The target is a Cupin 2 conserved barrel domain-containing protein from Chlorophyta.

Target sequence: MGLAQAKVVTMDDKTTMEITLKPGFDWVKEVSPKLPGCPEWCPANHFGYLQSGTMKINYKDGSTETVNAGSSYNIPPGHLPEVIGDVPCVMVEFSQSTAAVVKEMKD

Starting minibinder sequence: GRLPKIDPADAQDQARLTEEMFKDDPEKVKLLTSVLAKALRMQAEAGDPEAAKALREIEAKYPDLDPDKVTFAGENQ

Folding the sequences together gives this model.
Amino acid sequence: MGLAQAKVVTMDDKTTMEITLKPGFDWVKEVSPKLPGCPEWCPANHFGYLQSGTMKINYKDGSTETVNAGSSYNIPPGHLPEVIGDVPCVMVEFSQSTAAVVKEMKD
Amino acid sequence: GRLPKIDPADAQDQARLTEEMFKDDPEKVKLLTSVLAKALRMQAEAGDPEAAKALREIEAKYPDLDPDKVTFAGENQ
Repeated sequence: MGLAQAKVVTMDDKTTMEITLKPGFDWVKEVSPKLPGCPEWCPANHFGYLQSGTMKINYKDGSTETVNAGSSYNIPPGHLPEVIGDVPCVMVEFSQSTAAVVKEMKD
Repeated sequence: GRLPKIDPADAQDQARLTEEMFKDDPEKVKLLTSVLAKALRMQAEAGDPEAAKALREIEAKYPDLDPDKVTFAGENQ
């Protein structure tokens, strides 16, 4: 069982997701190996709202962004998420590219 | 700042999906639909006429939204 889970609702080929990332979630360990080419950085755009937790976003250029619960976010491709503290990050995502990444994941 | 990546043509479908996902929590539906409206407003202010049209349609269907209260992480960068 990975440290990420998603609840998915689909209507007319559009998808909305409620995603939970637990403390210790490591995108490179848990997601990258299940994707074609084993990318070092998440290729998805993320547009959504963080319901709980605190999430730090690490970008290729070394910059970072913090998303606190109660904030919306718009995160470009080329990032790695990090769960801060011991509270799971629960978010609602509208981005179709995030749904596409989830669908591409092998078991 | 970066603009949200929502296709204005999809905004109504996303609002309906939000209602379906959280049908027992009308305040959460209002909040999440306000996030969609704020995103459309940002795109409309950047010159996208389809976003402006989609925003008007969303606000007509959901008259109690609070997009002015929505904050995006990194909005002021």

All structures and binding outcomes described here are computational predictions, and none has been measured experimentally.

## Candidate 1: R2Y and L17Y

The first candidate combines R2Y, in the binder's N-terminal loop, with L17Y, in its first helix, and is predicted to bind more weakly than the starting design. Arg2 forms a salt bridge with target Glu65 and hydrogen bonds to Tyr59 and the Asn74 backbone, whereas the uncharged tyrosine only grazes Asn74. Leu17 lies across the target's Val9 to Met11 and Lys14 to Thr16; Tyr17 keeps only Met11 and Lys14, though it adds a hydrogen bond to the Met11 backbone. Either loss could be responsible. The starting design remains the parent, the best design so far, on which each new candidate is built.

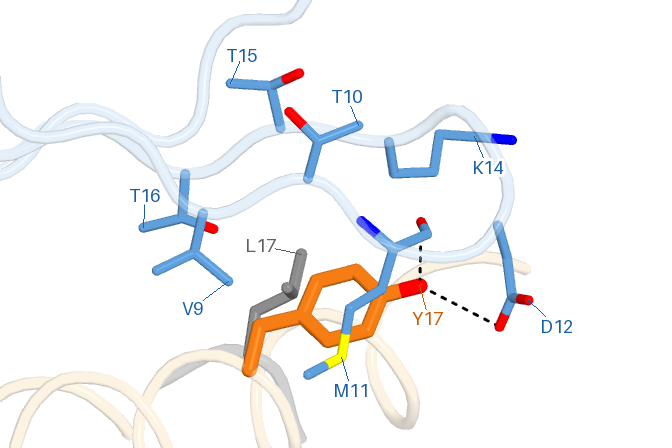
L17Y beside target Val9 to Asp12 and Lys14 to Thr16, with the old side chain in gray, the new one in orange and target residues in blue. In every panel, a dashed line is a polar contact in that particular model; the text counts only contacts that most of the models share.

## Candidate 2: R16L

R16L, in the first helix, leaves predicted binding about the same. Leucine rests against target Met11 as arginine does, which suggests that this contact needs only a little nonpolar surface and no positive charge. The parent keeps Arg16.

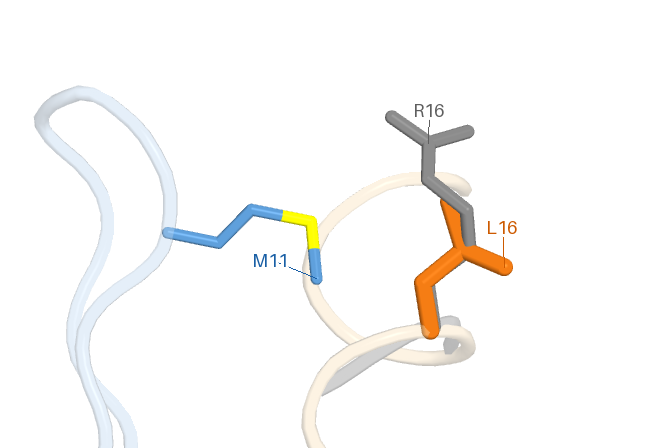
R16L next to target Met11.

## Candidate 3: L3I

With L3I in the N-terminal loop, the candidate is level with the parent by the score. Both residues hydrogen-bond to target Asn74 through their backbone, an interaction that survives moving the branch point of the side chain. The substitution is not carried forward.

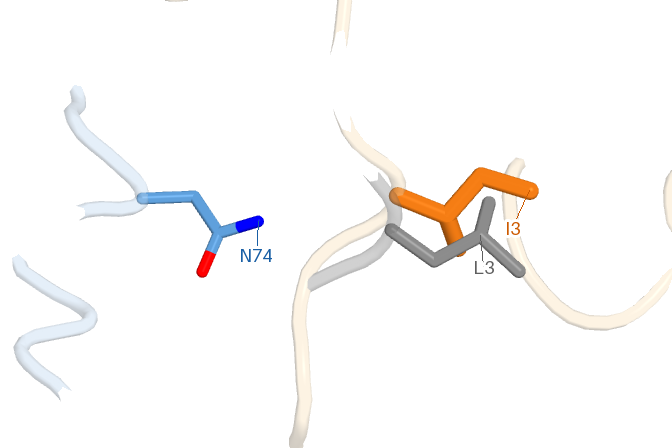
L3I and target Asn74.

## Candidate 4: P4H

The loop substitution P4H makes no appreciable difference to predicted binding. Pro4 touches target Phe47, while histidine instead meets Asn45, Asn74 and Pro76 and hydrogen-bonds to Asn74 through a backbone that now has a free amide. Binder Gln14 and Val35 gain contacts with target Phe94, but binder Arg2 loses its bond to the target's Asn74 backbone. Gains and losses may cancel, and Pro4 stays.

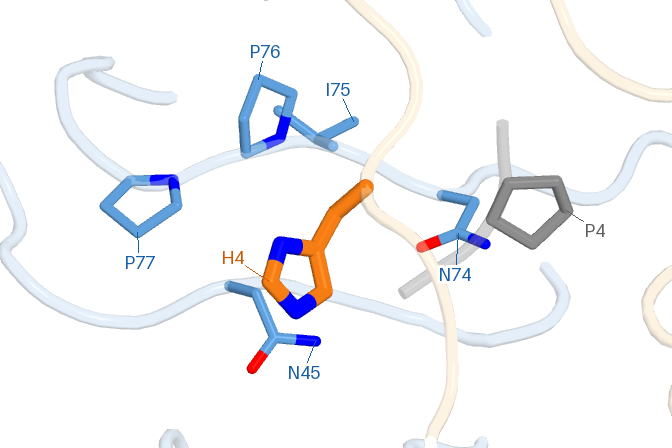
P4H near target Asn45 and Asn74 to Pro77, with the parent superimposed on the new pose.

## Candidate 5: D10F

D10F, in the first helix, yields a candidate comparable to the parent by the score. Phenylalanine gives up the salt bridge to target Lys14, but still lies against that residue and also reaches Gln96. The charge pair therefore seems replaceable, perhaps because the added packing compensates. The parent is unchanged.

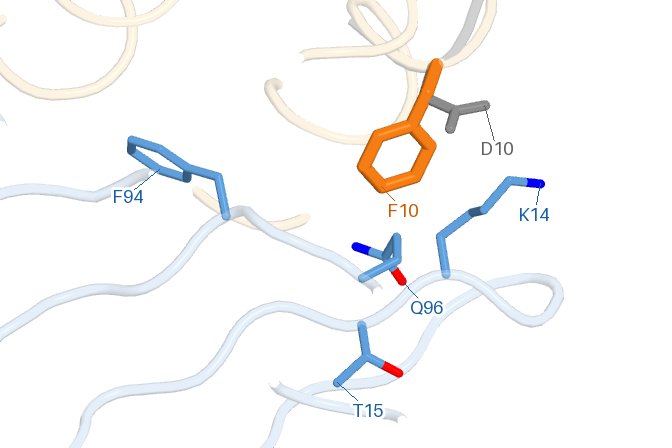
D10F among target Lys14, Thr15, Phe94 and Gln96.

## Candidate 6: T18V

Further along the first helix, T18V is predicted to bind about as tightly as the parent. Exchanging the threonine hydroxyl for a methyl group turns a marginal contact with target Phe94 into steady packing. Although a nonpolar group suits an aromatic neighbour, any benefit is too small to register, and Thr18 is retained.

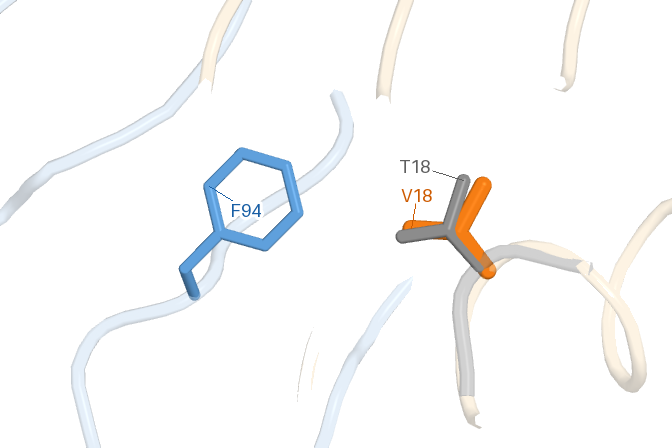
T18V beside target Phe94.

## Candidate 7: T71H

In the C-terminal loop, T71H is neutral by the score. Either residue pairs with target Ser72 through a hydrogen bond between backbones, so the side chain probably matters little. A new bond from binder Gln14 to the target's Phe94 backbone brings no evident advantage, and the substitution is set aside.

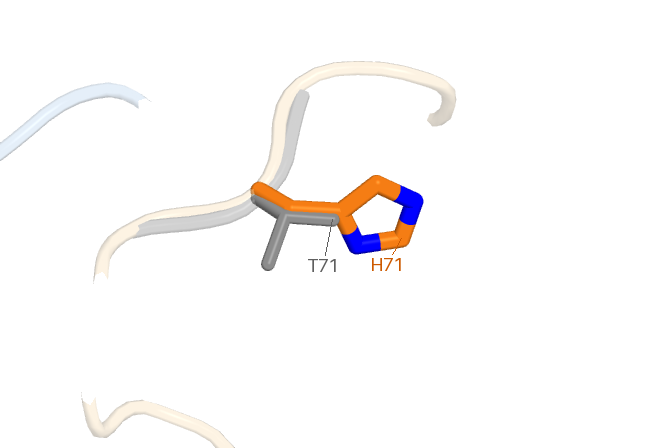
T71H, with no target residue near enough to be drawn.

## Candidate 8: D13P

D13P places a proline in the first helix, and predicted binding is essentially unchanged. It removes a negative charge close to target Asp12 while preserving contact with Lys14, but binder Arg16 no longer touches target Met11. Relief of the repulsion may be offset by that loss or by proline's poor fit in helices. Asp13 remains.

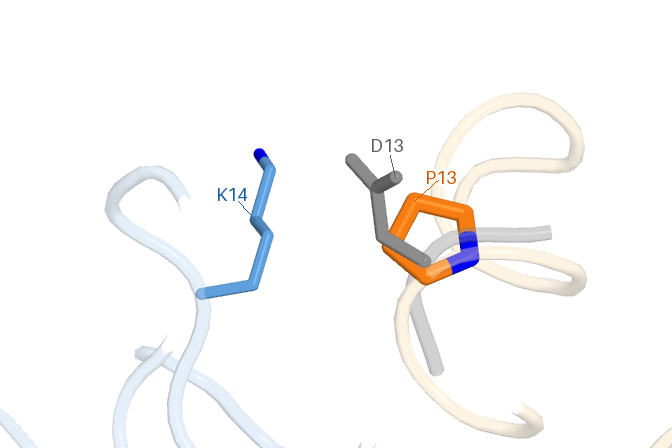
D13P next to target Lys14.

## Candidate 9: P4S

P4S, a second substitution at this loop position, is on a par with the parent by the score. Serine leaves target Phe47, touches Pro76 and hydrogen-bonds to Asn74 through both backbone and side chain. Meanwhile binder Arg2 trades its links to target Glu65 and Asn74 for new contacts with Tyr59 and Ser63. As with histidine, the loop appears to rearrange without net gain, and the parent stands.

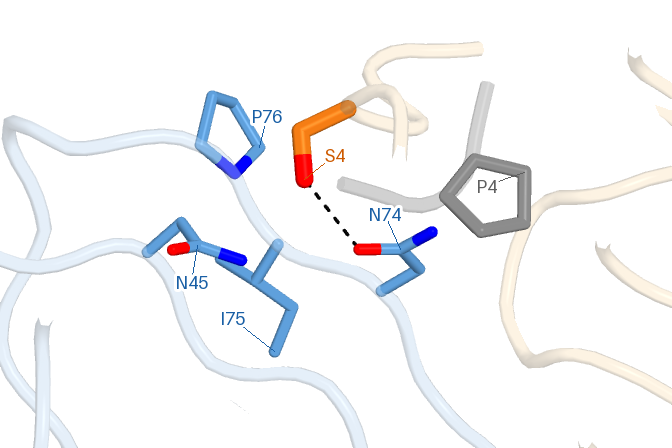
P4S near target Asn45, Asn74, Ile75 and Pro76, with the parent superimposed on the new pose.

## Candidate 10: I6F

The candidate carrying I6F, also in the N-terminal loop, is predicted to bind more tightly. Both side chains contact target Phe47, but phenylalanine offers it a broader, aromatic surface. Elsewhere, the backbone of binder Lys5 gains a hydrogen bond to target Asn74, binder Gln14 bonds to the target's Phe94 backbone, and binder Glu20 reaches target Val9. A plausible reading is that contact between the rings seats the loop and adjoining helix better. This candidate becomes the parent.

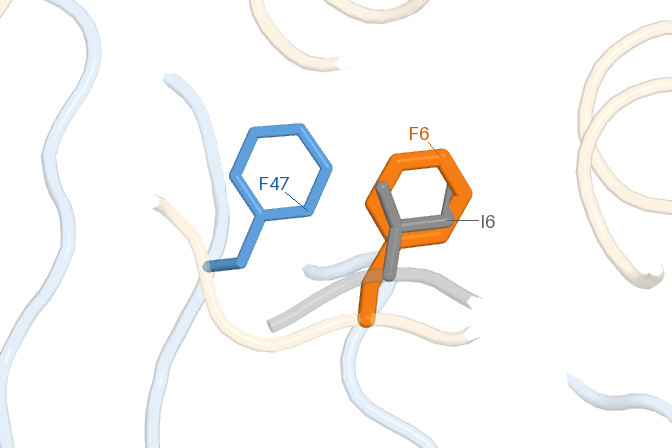
I6F beside target Phe47.

## Candidate 11: M21N

M21N, late in the first helix, is inferior to the new parent by the score. Methionine spans target Val9, Thr16, Met17 and Glu18, whereas the shorter, polar asparagine reaches only Val9. Binder Glu20 also loses its contact with that valine. Covering these target strands seems to require a long nonpolar side chain, and Met21 is kept.

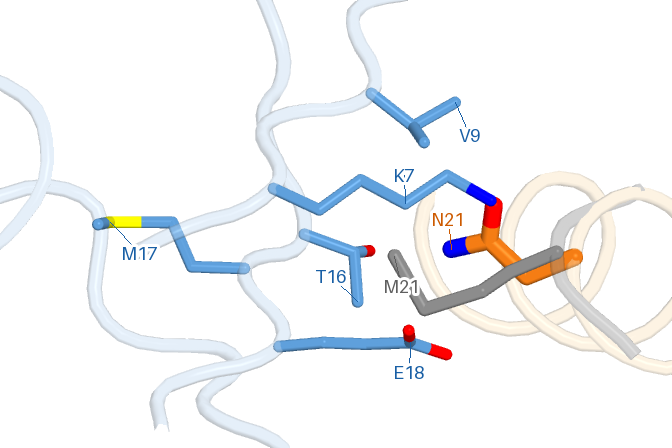
M21N among target Lys7, Val9, Thr16, Met17 and Glu18.

## Candidate 12: K5N

Predicted binding holds steady with K5N in the N-terminal loop. Asparagine reproduces both the contact with target Asn45 and the backbone hydrogen bond to Asn74, so lysine's length and charge appear dispensable. The substitution is not adopted.

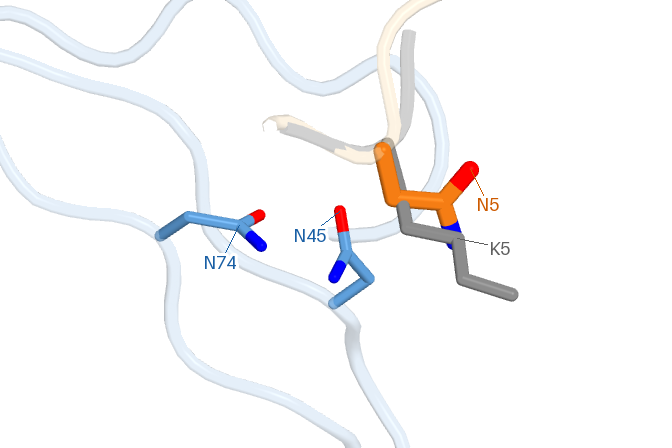
K5N with target Asn45 and Asn74.

## Candidate 13: V35Y and L36I

Together, V35Y and L36I in the second helix give a candidate predicted to bind more weakly. In the parent, both positions touch target Phe47 and Phe94; afterwards, neither touches Phe47. Binder Tyr35 keeps target Tyr49 and extends to Ser72 and the Gly70 backbone, while binder Gln14 loses its hydrogen bonds to the target backbone. New polar contacts apparently fail to repay these losses, although the effects of the two substitutions cannot be separated. Both are discarded.

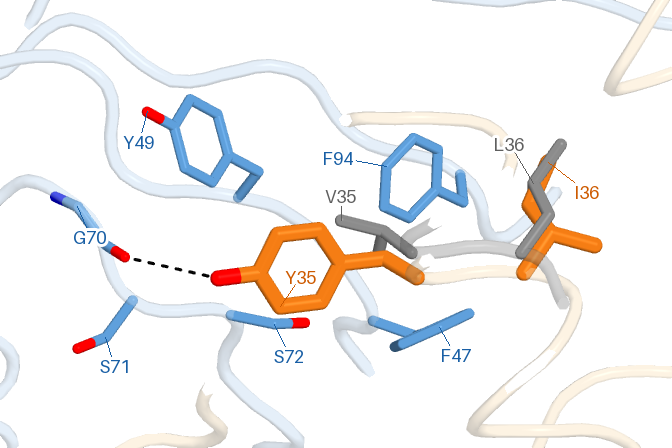
V35Y and L36I with target Phe47, Tyr49, Gly70 to Ser72 and Phe94.

## Candidate 14: F22P

F22P, in the loop after the first helix, is far inferior by the score. The parent's Phe22 lies against target Glu18 and Val92. The variant cannot be placed reliably on the target, so its contacts are unknown. Proline both removes the aromatic ring and restricts the backbone, either of which might disturb how the flanking helices meet the target. Phe22 stays.

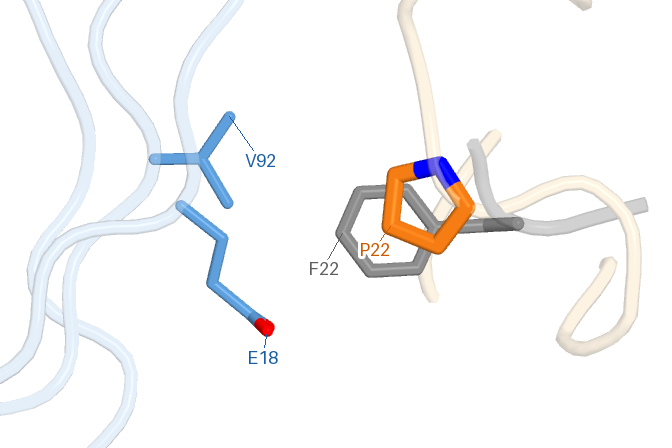
F22P near target Glu18 and Val92, with the variant superimposed on the parent's pose.

## Candidate 15: R16S

With R16S in the first helix, the candidate is predicted to bind much as the parent does. Even the small serine maintains contact with target Met11. Since arginine, leucine and serine all serve, this position appears tolerant of both size and charge. The parent is retained.

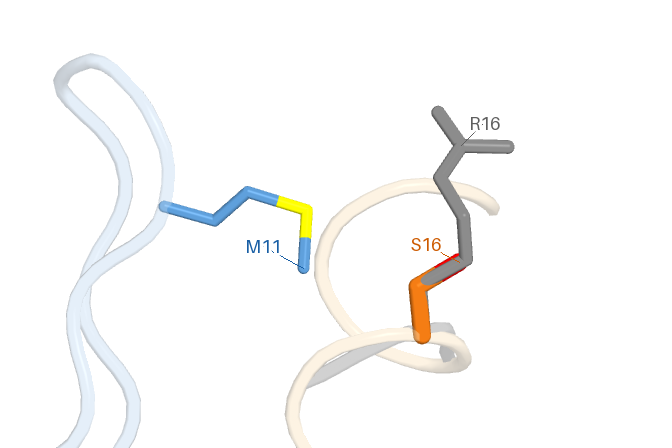
R16S next to target Met11.

## Candidate 16: A73V

A73V, in the C-terminal loop, proves superior by the score. Its partners are unchanged: valine, like alanine, touches target Val67 and shares a backbone hydrogen bond with Ser72. The larger side chain may fill the space against Val67 more fully, and its β-branching may favor an extended backbone, though the contacts alone establish neither explanation. The substitution joins I6F in the parent.

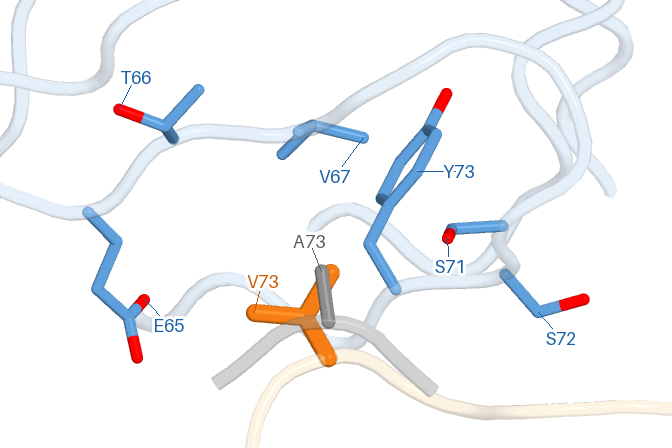
A73V beside target Glu65 to Val67 and Ser71 to Tyr73.

## Candidate 17: L31F and L36Y

L31F and L36Y introduce aromatic rings into the second helix, and the result is predicted to bind more weakly. Binder Phe31 still meets target Tyr49, and binder Tyr36 still meets target Phe47 and Phe94. The losses occur elsewhere, including the packing of binder Lys28 against target Gln51 and of binder Val35 against target Tyr49. One or both rings may be bulky enough to shift the helix. Neither is carried forward.

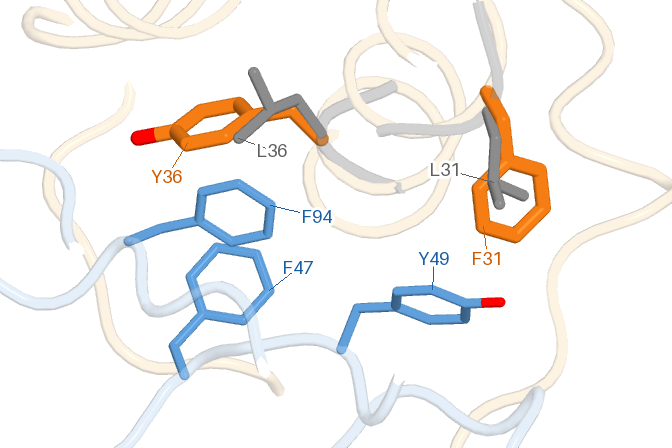
L31F and L36Y with target Phe47, Tyr49 and Phe94.

## Candidate 18: G1S and I58L

Pairing G1S at the N-terminus with I58L in the third helix gives a candidate predicted to bind more tightly. Neither position makes a lasting contact with the target before or after, so the contacts do not explain the gain. An effect on the binder's own conformation is possible, but cannot be assigned to either substitution. Both enter the parent.

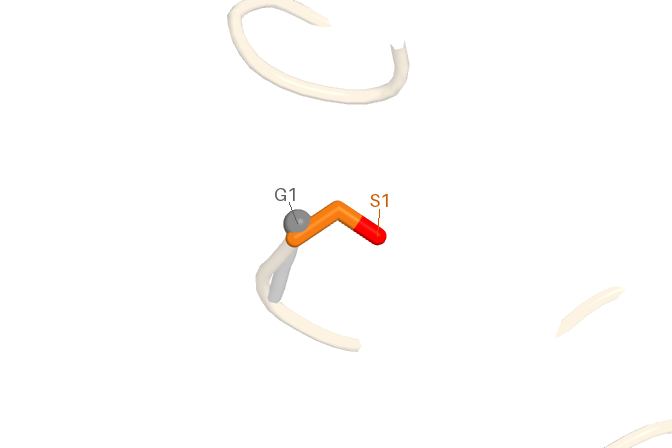
G1S, with no target residue near enough to be drawn.

## Candidate 19: L36M

L36M, in the second helix, is inferior to the parent by the score. Leucine bridges target Phe47 and Phe94, whereas the unbranched, more flexible methionine retains only Phe94. Binder Asp13 also comes close to the like-charged target Asp12. Leucine's particular shape seems to matter beyond its hydrophobicity, a view consistent with the isoleucine and tyrosine candidates, although each of those carries a second substitution. Leu36 is kept.

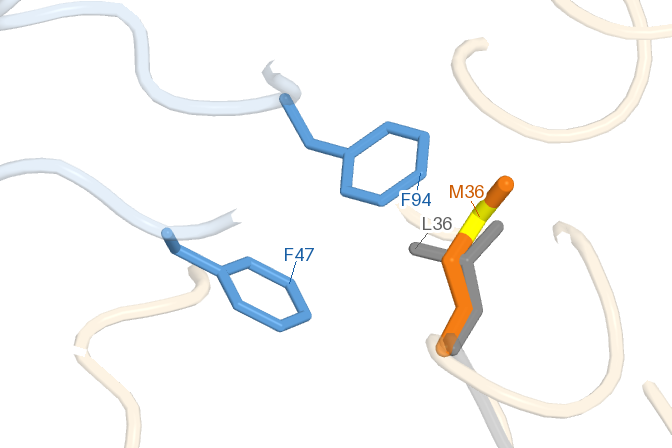
L36M beside target Phe47 and Phe94.

## The final design and the target's preferences

The best design overall is candidate 18, which carries G1S, I6F, I58L and A73V. It is far superior to the starting design by the score, and its interface is predicted with confidence.

Final sequence: SRLPKFDPADAQDQARLTEEMFKDDPEKVKLLTSVLAKALRMQAEAGDPEAAKALRELEAKYPDLDPDKVTFVGENQ

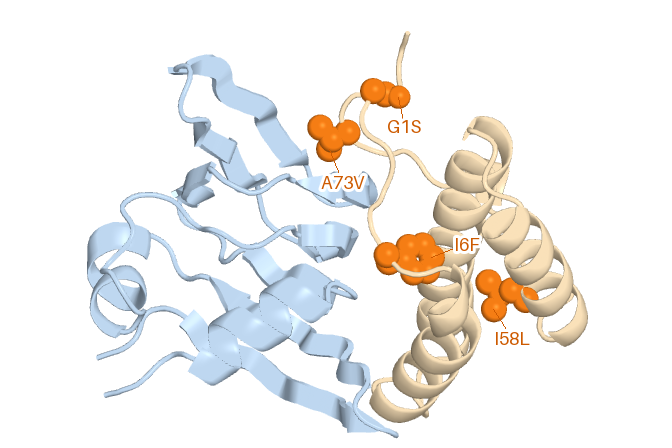
The whole final complex, with the target in pale blue, the binder in pale orange and side chains that differ from the start as orange spheres.

The predictions favor a binder that covers the target's Phe47, Tyr49, Val92 and Phe94 with closely fitted nonpolar side chains. In the binder's second helix these are aliphatic: Leu31, Leu32, Val35, Leu36 and Ala39. The binder's aromatic rings come from loops, with Phe6 and Phe72 on target Phe47, and Phe22 on target Glu18 and Val92. In the first helix, Leu17 and Met21 supply the nonpolar reach to cover the target strands around Val9 and Thr16, while binder Gln14 adds hydrogen bonds.

The binder's terminal loops hold the target's Ser72 and Asn74 largely through backbone hydrogen bonds. Valine is preferred to alanine at binder position 73, and binder Arg2 pairs with target Glu65. Binder positions 3, 4, 5, 10, 13, 16, 18 and 71 accept the substitutions tried without predicted gain, even where contacts are added. The predictions argue against proline at position 22, a short polar residue at 21 and methionine at 36. Less certainly, because the evidence comes from paired substitutions, they also disfavor tyrosine at 2 or 17 and aromatic bulk on the binding face of the second helix.